Researcher: One aspartate stands out at this site: an acid on a surface otherwise rich in leucine, valine and isoleucine. The target is an endonuclease/exonuclease/phosphatase family protein from Brevundimonas, and the binder is a 67-residue miniprotein.

Target sequence: MTTRRHLLAALPALSLAACATGQISGRGSDLTVVTFNIWHDQGDWPARLPLIEATLRGANADVIGLQEVLQDGDALPNQARTLADRLGMQMVFSSVDAEDQPRRYGNALLTRLPILDSDWVKLEPLDDYRTAQRIRCRMVDGTVIDVANTHFHHTAEGGAIRARQIAHLLDWLPDDGTPLILMGDLNAL

Starting binder: MTDDEALLAAIEEAIRRRRRDDDDDDDRIVFAPYVPPRLGEVPPPRRLRPLRLPDGRVAVVRVEVLR

The predicted pose of the binder on its target:
């Protein structure tokens, strides 16, 4: 039986039932996740960058999912890389654009948790730029979780496309009992 | 069926597929979508969502949606 959680004392939401089911290291079972569409370089990116950084720092997230991430050679370093470096976080970027292209567009996951594995996929059914990405992370208490991030098709009448995108995404994700956090811009109301 | 209803139905079906030998509810997937606020509305507040771990513990996931 593992040690009782090293949870922060402020977590009565850790139910008595959770404590009763075996080993409980409650420390590190709280997670903060942030999903955030950064809108690529629209508006005034240099002015927005420090505001976005401050907001993300104040949220104090364990995992951040970013959508609409852009890079464009020397003119625009990868936006998620820039944010990750400023926040002291690891970054995983997914894009259909080839790695040797200066301009690449996609999604990113940022975290300080150990990343055990990562992967990405180009979403069906369209032959476009939509991807989903996943990291497998280890929480402070040793528990393994999956975090996925995506950005679905945008049109108002694209619901059938989005339904196929979610079906593809879920079929692509591991189905081995690992808990999943699924985030991203789903373009649904 | 609206587009949102189709998406939610697909998610619910996938959750059902993952609930193999358990009577647990659908807490094994935490869904944290970005939802832009409607014109003039305040963004929804942070949410606390339970995530059931394989050993029966429950993690509290604080979800923040930024814009």
């Amino acid at each position: 039986m593992t040690t009782r959680r090293h949870l922060l004392a402020a977590l009565p939401a850790l139910s008595l039932a959770a404590c009763a089911t075996g080993q409980i290291s409650g420390r590190g079972s709280d997670l903060t996740v942030v999903t955030f569409n950064i809108w690529h370089d629209q508006g005034d990116w240099p002015a927005r960058l420090p505001l976005i950084e401050a907001t993300l720092r104040g949220a104090n997230a364990d995992v951040i999912g970013l959508q609409e991430v852009l890079q464009d050679g020397d003119a625009l370093p990868n936006q998620a890389r820039t944010l990750a470096d400023r926040l002291g976080m690891q970054m995983v970027f997914s894009s259909v654009d080839a790695e040797d292209q200066p301009r690449r567009y996609g999604n990113a996951l940022l975290t300080r948790l150990p990343i055990l594995d990562s992967d990405w996929v180009k979403l069906e059914p369209l032959d476009d730029y939509r991807t989903a990405q996943r990291i497998r992370c280890r929480m402070v208490d040793g528990t393994v979780i999956d975090v996925a991030n995506t950005h679905f098709h945008h049109t108002a009448e694209g619901g059938a496309i989005r339904a196929r995108q979610i079906a593809h995404l879920l079929d692509w994700l591991p189905d081995d009992g690992t808990p999943l956090i699924l985030m991203g811009d789903l373009n649904a109301l | 069926m609206t587009d949102d209803e189709a998406l939610l139905a697909a998610i619910e079906e996938a959750i059902r597929r993952r609930r193999r030998d358990d009577d647990d509810d659908d807490d094994r997937i935490v869904f944290a979508p970005y939802v832009p606020p409607r014109l003039g509305e305040v963004p929804p507040p942070r949410r606390l969502r339970p995530l059931r771990l394989p050993d029966g513990r429950v993690a509290v996931v604080r979800v923040e949606v930024l814009r």

How does the starting design meet that aspartate, and the rest of the site?

Modeller: The aspartate is target D141, and binder R57 forms a salt bridge with it. Around that pair, the binder's first strand runs along target L180 to G184, and its third strand pairs with target L31 to T35. Its helix lies over target I166, L170 and L186. Structures and binding outcomes here are all computed, not measured, so each effect is a prediction.

Researcher: Start on the helix with L7→H. L7 sits against target I166 and L186. Does the replacement make the association less stable?

Modeller: No, predicted stability is about the same, and the current lead stays. H7 rests against target R162 instead. Perhaps that new contact roughly offsets the hydrophobic ones given up.

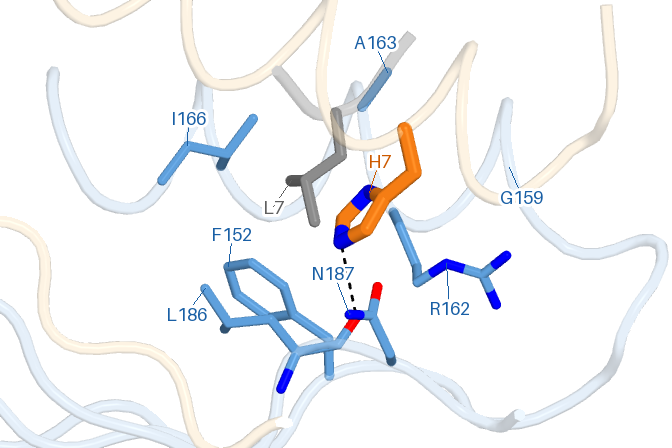
Close-up of L7→H, with the old side chain gray, the new one orange and target residues, including R162, I166 and L186, blue. Here and below, any dashes link polar atoms that lie close in one sampled model; the discussion ignores those that don't recur across predictions.

Researcher: Next, P54→I, in the loop after the second strand. P54 lies against target P179. Is it an upgrade?

Modeller: No, a predicted downgrade, so P54 stays. The model finds no binding arrangement it can trust. Isoleucine is hydrophobic too, so lost greasiness is an unlikely cause; proline's stiffness may matter here.

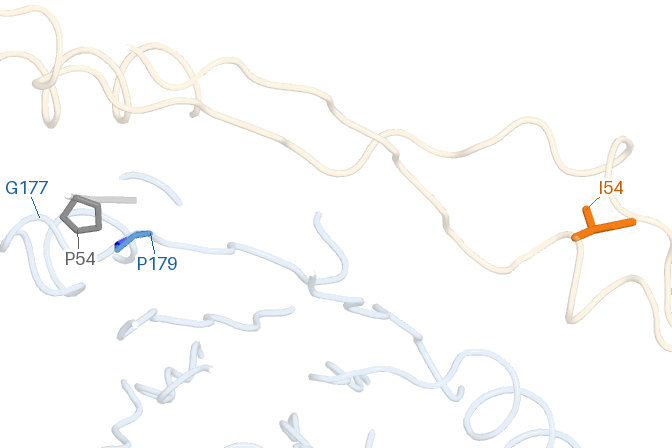
Close-up of P54→I, the variant laid onto the earlier design's pose, with target G177 and P179.

Researcher: L66→G, near the end of the third strand. L66 reaches target V34, F36 and T55, and its backbone pairs with T35. True or false: this design and the current lead bind about equally?

Modeller: False; the design is predicted to bind worse, and L66 is kept. No reliable placement emerges. Glycine has no side chain to fill the space against V34 and F36, which probably hurts.

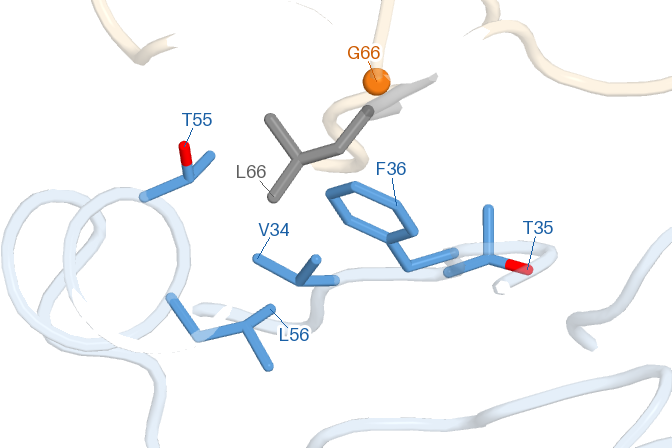
Close-up of L66→G, with target V34, T35, F36, T55 and L56.

Researcher: On the same strand, A59→R. A59 is a small residue against target S29. Is the association less stable with arginine?

Modeller: Yes, it is predicted to be less stable, and the lead is unchanged. The modelled interface can't be placed with confidence. A long, charged side chain may simply be too big for a spot that alanine fills.

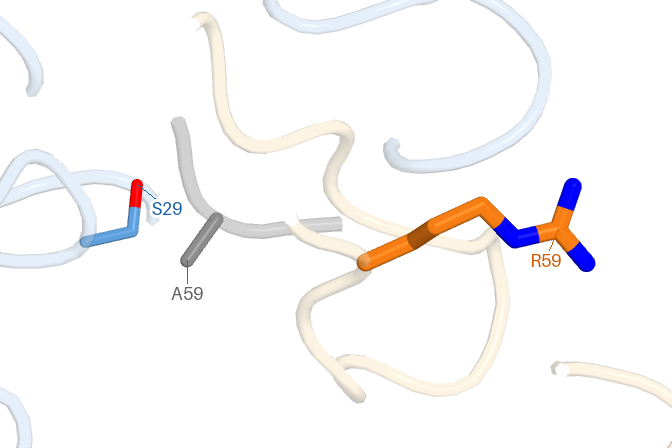
Close-up of A59→R, the variant laid onto the earlier design's pose, with target S29.

Researcher: Back to the start of the helix for D4→G. D4 touches target A188 and L189. An upgrade?

Modeller: No, more of a sidegrade by prediction, so D4 remains. G4 only grazes L189, and neighbouring L7 loses I166. The aspartate's contacts seem to have been worth little in this design.

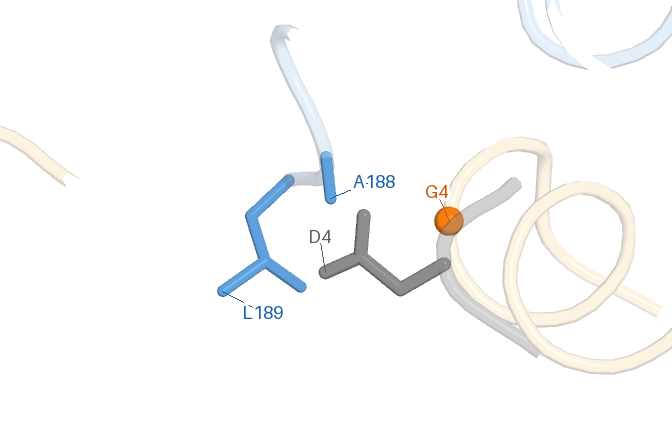
Close-up of D4→G, with target A188 and L189.

Researcher: Now three together: D3→S/I29→D/V30→I. D3 sits by target G159. On the first strand, I29 covers L180, while V30 rests on I181 and pairs through its backbone with L180 and L182. True or false: binding is about equal to the lead's?

Modeller: False; the prediction is worse binding, and none of the three is adopted. The model gives no dependable pose. An acid facing L180 is a plausible problem, but the replacements weren't separated.

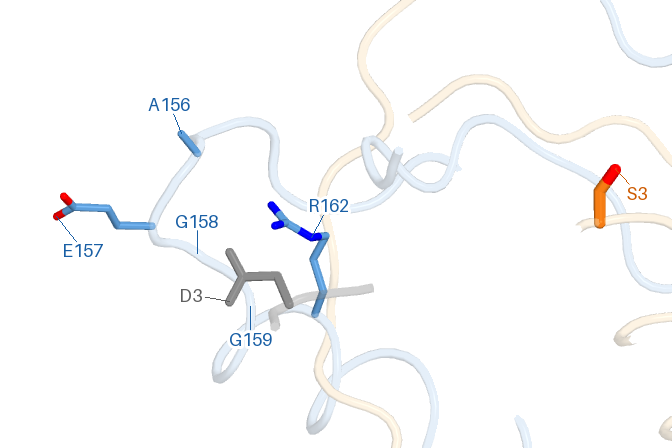
Close-up of D3→S, the variant laid onto the earlier design's pose, with target E157, G159 and R162 among the residues drawn.

Researcher: D4 again, this time D4→H, starting from the same contacts with target A188 and L189. Does it weaken the association?

Modeller: No, the predicted stability is about the same, and D4 stays. H4 keeps L189 only. Binder R18 gains target L170, while D3 loses G159, L7 loses I166 and A32 loses M183. These small gains and losses may largely cancel.

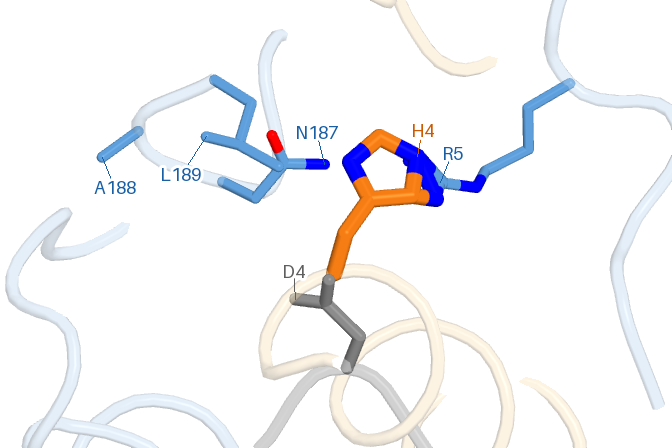
Close-up of D4→H, with target R5, N187, A188 and L189.

Researcher: Further along the helix, R17→Y. R17 forms a salt bridge with target D171. Is tyrosine an upgrade?

Modeller: No, a predicted downgrade; R17 is retained. There is no trustworthy pose to read contacts from. Tyrosine carries no positive charge to answer D171, which is the likeliest reason.

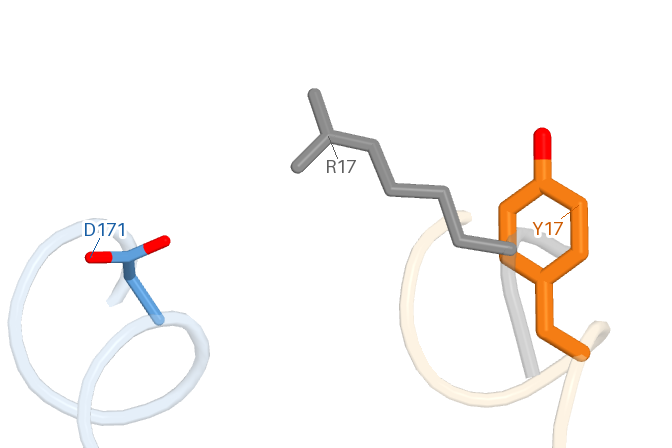
Close-up of R17→Y, with target D171.

Researcher: D55→E/G56→D/L66→V. D55 and G56, where the third strand begins, have no steady target contact; L66 still covers target V34, F36 and T55. True or false: about equal to the lead?

Modeller: False; this design is predicted to bind worse, so all three are dropped. The complex isn't confidently placed. Valine is smaller than leucine and may fill less of the space at 66, though the other two changes could equally be at fault.

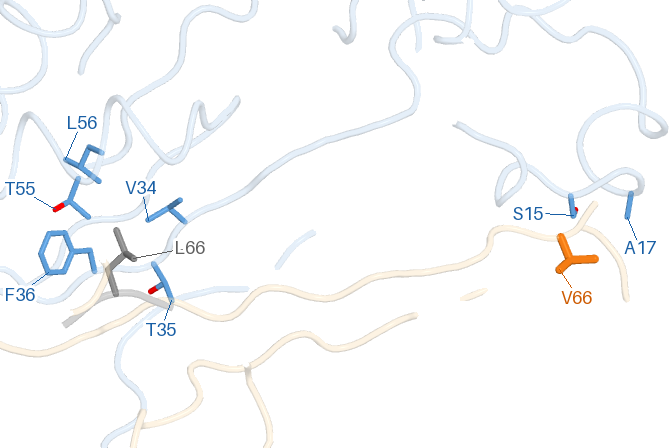
Close-up of L66→V, the variant laid onto the earlier design's pose, with target V34, F36 and T55 among the residues drawn.

Researcher: R18→I/A32→H/V65→L. R18's side chain hydrogen-bonds to the backbone of target P174 and lies by D175. A32 pairs with L182 and touches M183, and V65 sits on T35. Less stable?

Modeller: Yes, the association is predicted to be less stable, and the lead holds. Again no pose is reliable. Isoleucine can't replace arginine's charge beside D175, but that is only one candidate among three changes.

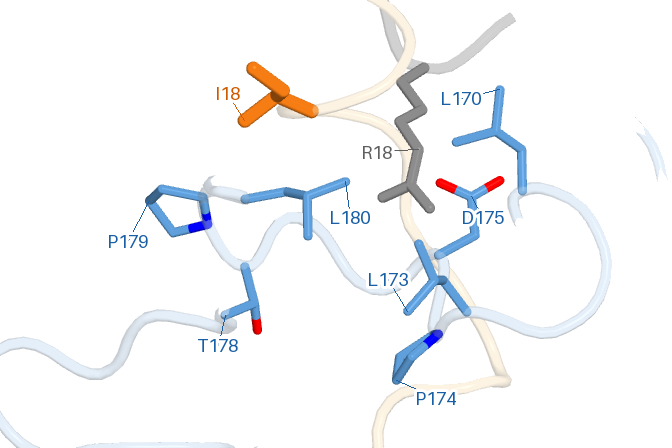
Close-up of R18→I, the variant laid onto the earlier design's pose, with target L170, P174 and D175 among the residues drawn.

Researcher: On the first strand, P33→F. P33 touches only target L186. An upgrade?

Modeller: Yes, a predicted upgrade, and F33 is carried forward. It reaches target T150, L182, M183, G184 and L186. Elsewhere, D4 gains a salt bridge with R162, A32 pairs with G184 and P36 meets L189; Y34 loses N37 and L66 loses T55. The large aromatic ring probably covers more hydrophobic surface than proline did.

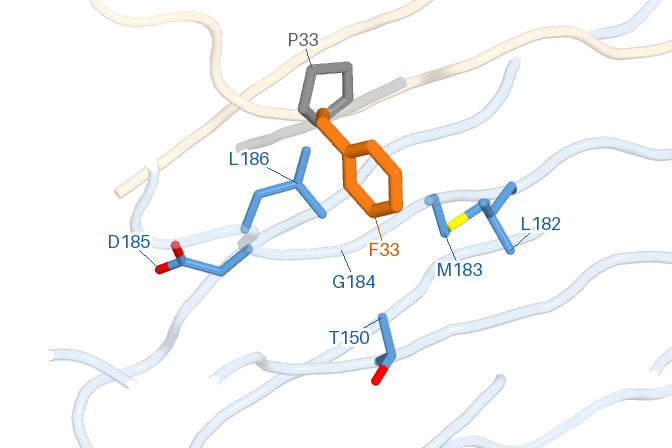
Close-up of P33→F, with target T150, L182, M183, G184, D185 and L186.

Researcher: With F33 in place, D3→P/A6→R/R38→E. D3 lies by target E157 and G159, A6 just meets A163, and R38, in a loop, has no steady contact. True or false: about equal?

Modeller: True, about equally by prediction, so the lead is unchanged. P3 keeps G159, R6 finds no steady partner and E38 skims L189. D4 loses L189. These positions seem to hold little of the interface, so there may be little to win or lose.

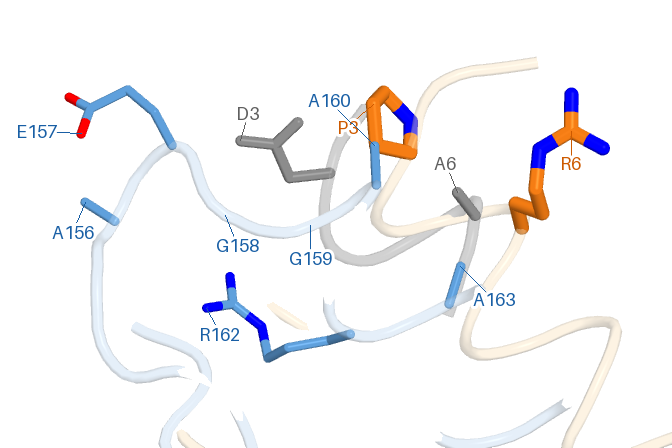
Close-up of D3→P and A6→R, with target E157, G159, R162 and A163 among the residues drawn.

Researcher: I11→L/F31→V/E64→I. I11, on the helix, lightly meets target I166. F31 covers L182. E64, on the third strand, pairs through its backbone with V33 and T35 and lies against V34. Does this make the association less stable?

Modeller: No, it is predicted to become more stable, and all three are carried forward. L11 now covers I166 and L182, V31 keeps a light touch on L182, and I64 keeps its pairing and adds A59 to V34. The pose shifts: binder L8 gains L186, and I15 and R18 gain L170. D3 loses E157, and D4 loses both its R162 salt bridge and its hydrogen bond to L189's backbone. Greasier contacts may outweigh those polar losses, but no single replacement can take the credit.

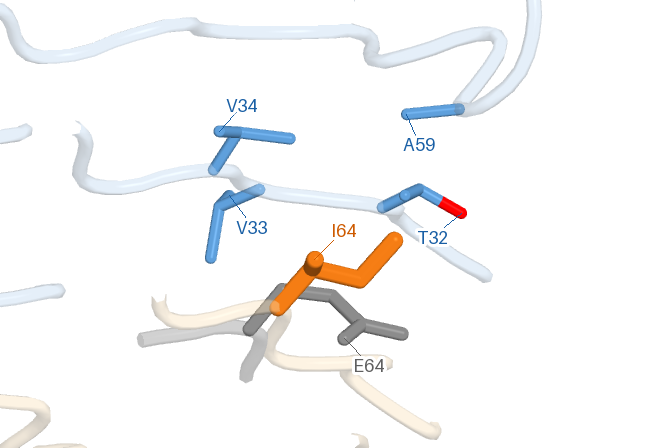
Close-up of E64→I, with target T32, V33, V34 and A59.

Researcher: In this new lead, D4→G once more. D4 now only skims target L186, N187 and A188. An upgrade this time?

Modeller: Yes, a predicted upgrade, and G4 is carried forward. It still grazes L186 and A188; L11 gains L170, while F33 loses F152. D4 had already lost its salt bridge, so removing its charge may cost little. The contacts don't fully explain why the result is better.

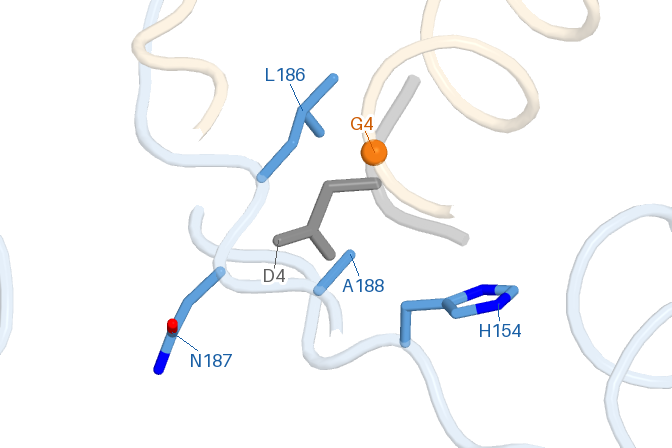
Close-up of D4→G in the later lead, with target H154, L186, N187 and A188.

Researcher: R19→F, just past the helix. R19 has no steady target contact. True or false: this design and the lead bind about equally?

Modeller: True, about equally by prediction, and R19 stays. F19 settles against target L170 and D175, and F33 regains F152. However, L11 loses L170, and R18 swaps its salt bridge with D171 for one with D175. The new aromatic contact may be offset by that reshuffling.

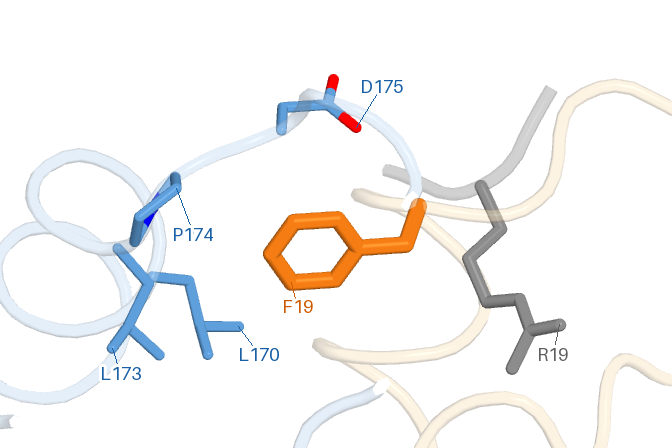
Close-up of R19→F, with target L170, L173, P174 and D175.

Researcher: E41→P, in a loop away from the target, where E41 makes no steady contact. Less stable?

Modeller: Yes, predicted to be less stable, so E41 remains. P41 makes no steady contact either, yet D3 loses target H154, L11 loses L170 and V35 loses L186. Direct contacts at 41 don't explain this; a rigid proline may disturb the binder's own shape.

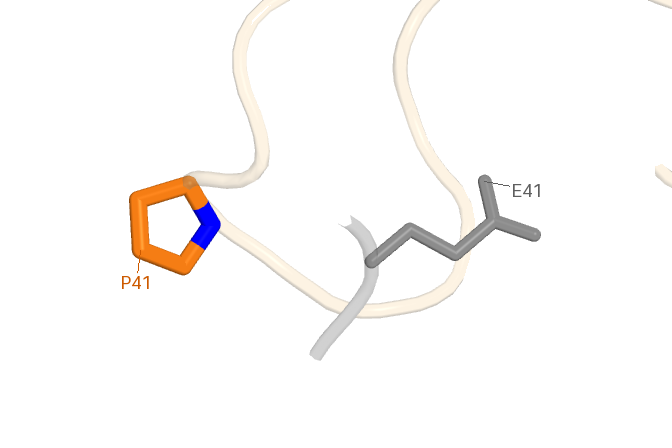
Close-up of E41→P, the old binder laid onto the new pose, with no target residue close enough to be drawn.

Researcher: Y34→D, at the end of the first strand. Y34 pairs through its backbone with target G184 and L186, and its side chain lies against D185. An upgrade?

Modeller: No, a predicted downgrade; Y34 is kept. D34 pairs with G184 only, and the pose shifts. F33 gains F152 and L66 gains T55, but V35 loses L186, and R67 loses N37 and its salt bridge with D185. Two acids close together, D34 and D185, would be expected to repel.

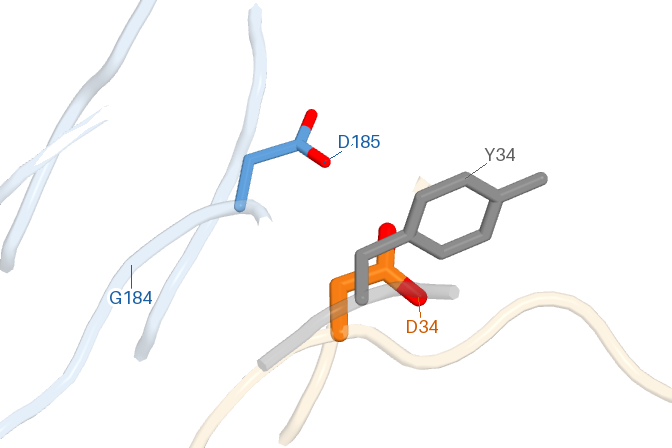
Close-up of Y34→D, with target G184 and D185.

Researcher: L7→E/V30→I/Y34→D. L7 now covers target F152, R162, I166 and L186; V30 and Y34 hold their usual strand contacts. True or false: about equal to the lead?

Modeller: False; the prediction is worse binding, and the lead stands. E7 forms a salt bridge with R162 and touches A188, and I30 keeps V30's contacts. D34 keeps both backbone pairings but again sits near D185. In a shifted pose, G4 pairs with L189 and R19 gains P174 and D175, while D3 loses H154 and L11 loses L170 and L182. Repulsion at D185 may contribute, as may the loss of L7's hydrophobic cover.

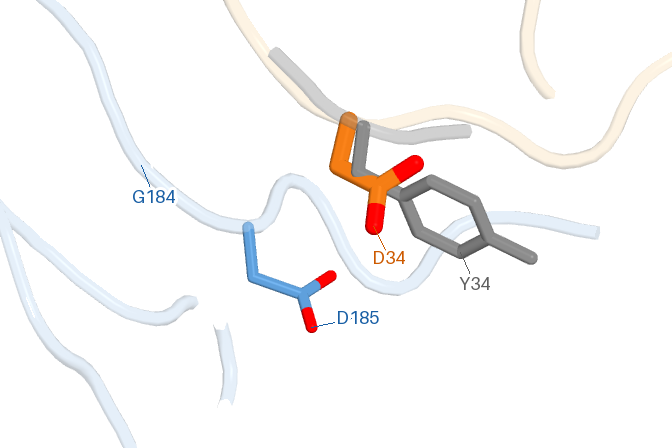
Close-up of Y34→D in the triple replacement, with target G184 and D185.

Researcher: Which design leads overall, then?

Modeller: The one with D4→G, I11→L, F31→V, P33→F and E64→I together. It is predicted to bind far better than the starting design.

Final binder: MTDGEALLAALEEAIRRRRRDDDDDDDRIVVAFYVPPRLGEVPPPRRLRPLRLPDGRVAVVRVIVLR

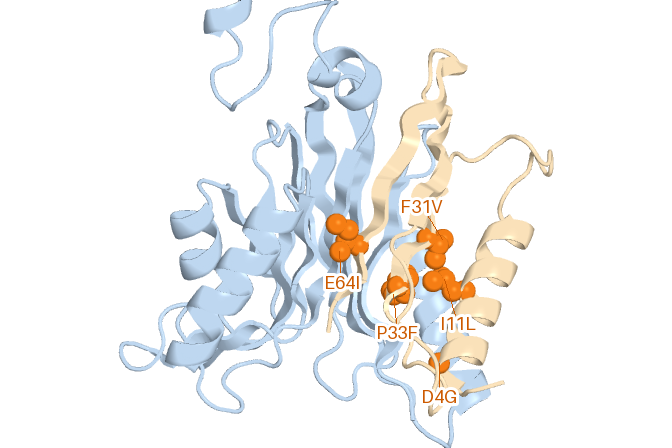
The whole final complex, target pale blue and binder pale orange, with the side chains that differ from the start as orange spheres.

Researcher: What does this target want from a binder?

Modeller: The predictions favor two strands that pair with its exposed edges, and a greasy helix face. On the first strand, position 33 wants a large aromatic among target L182, M183 and L186. Position 34 should not be an acid, because D185 is beside it.

On the third strand, position 66 favors leucine against V34 and F36. Glycine does worse there, and valine appears only in a worse group. Position 59 should stay small beside S29. Isoleucine at 64 suits V34 and A59, though it came with two other changes.

On the helix, L7, L8, L11 and I15 cover I166, L170, L182 and L186. That favors hydrophobic side chains, with some doubt: histidine at 7 was neutral in the starting design, and glutamate there was tried only in a group. Position 4 needs no acid, and glycine helps in the later lead.

Arginines suit the target's acids. R57 meets D141 and R67 meets D185, although neither was varied. D171 is met by R17 at the start and by R18 in the final design, and losing the charge at 17 was unfavorable in the starting design. Finally, keep the proline at 54, and avoid adding one at 41, even though that loop never touches the target.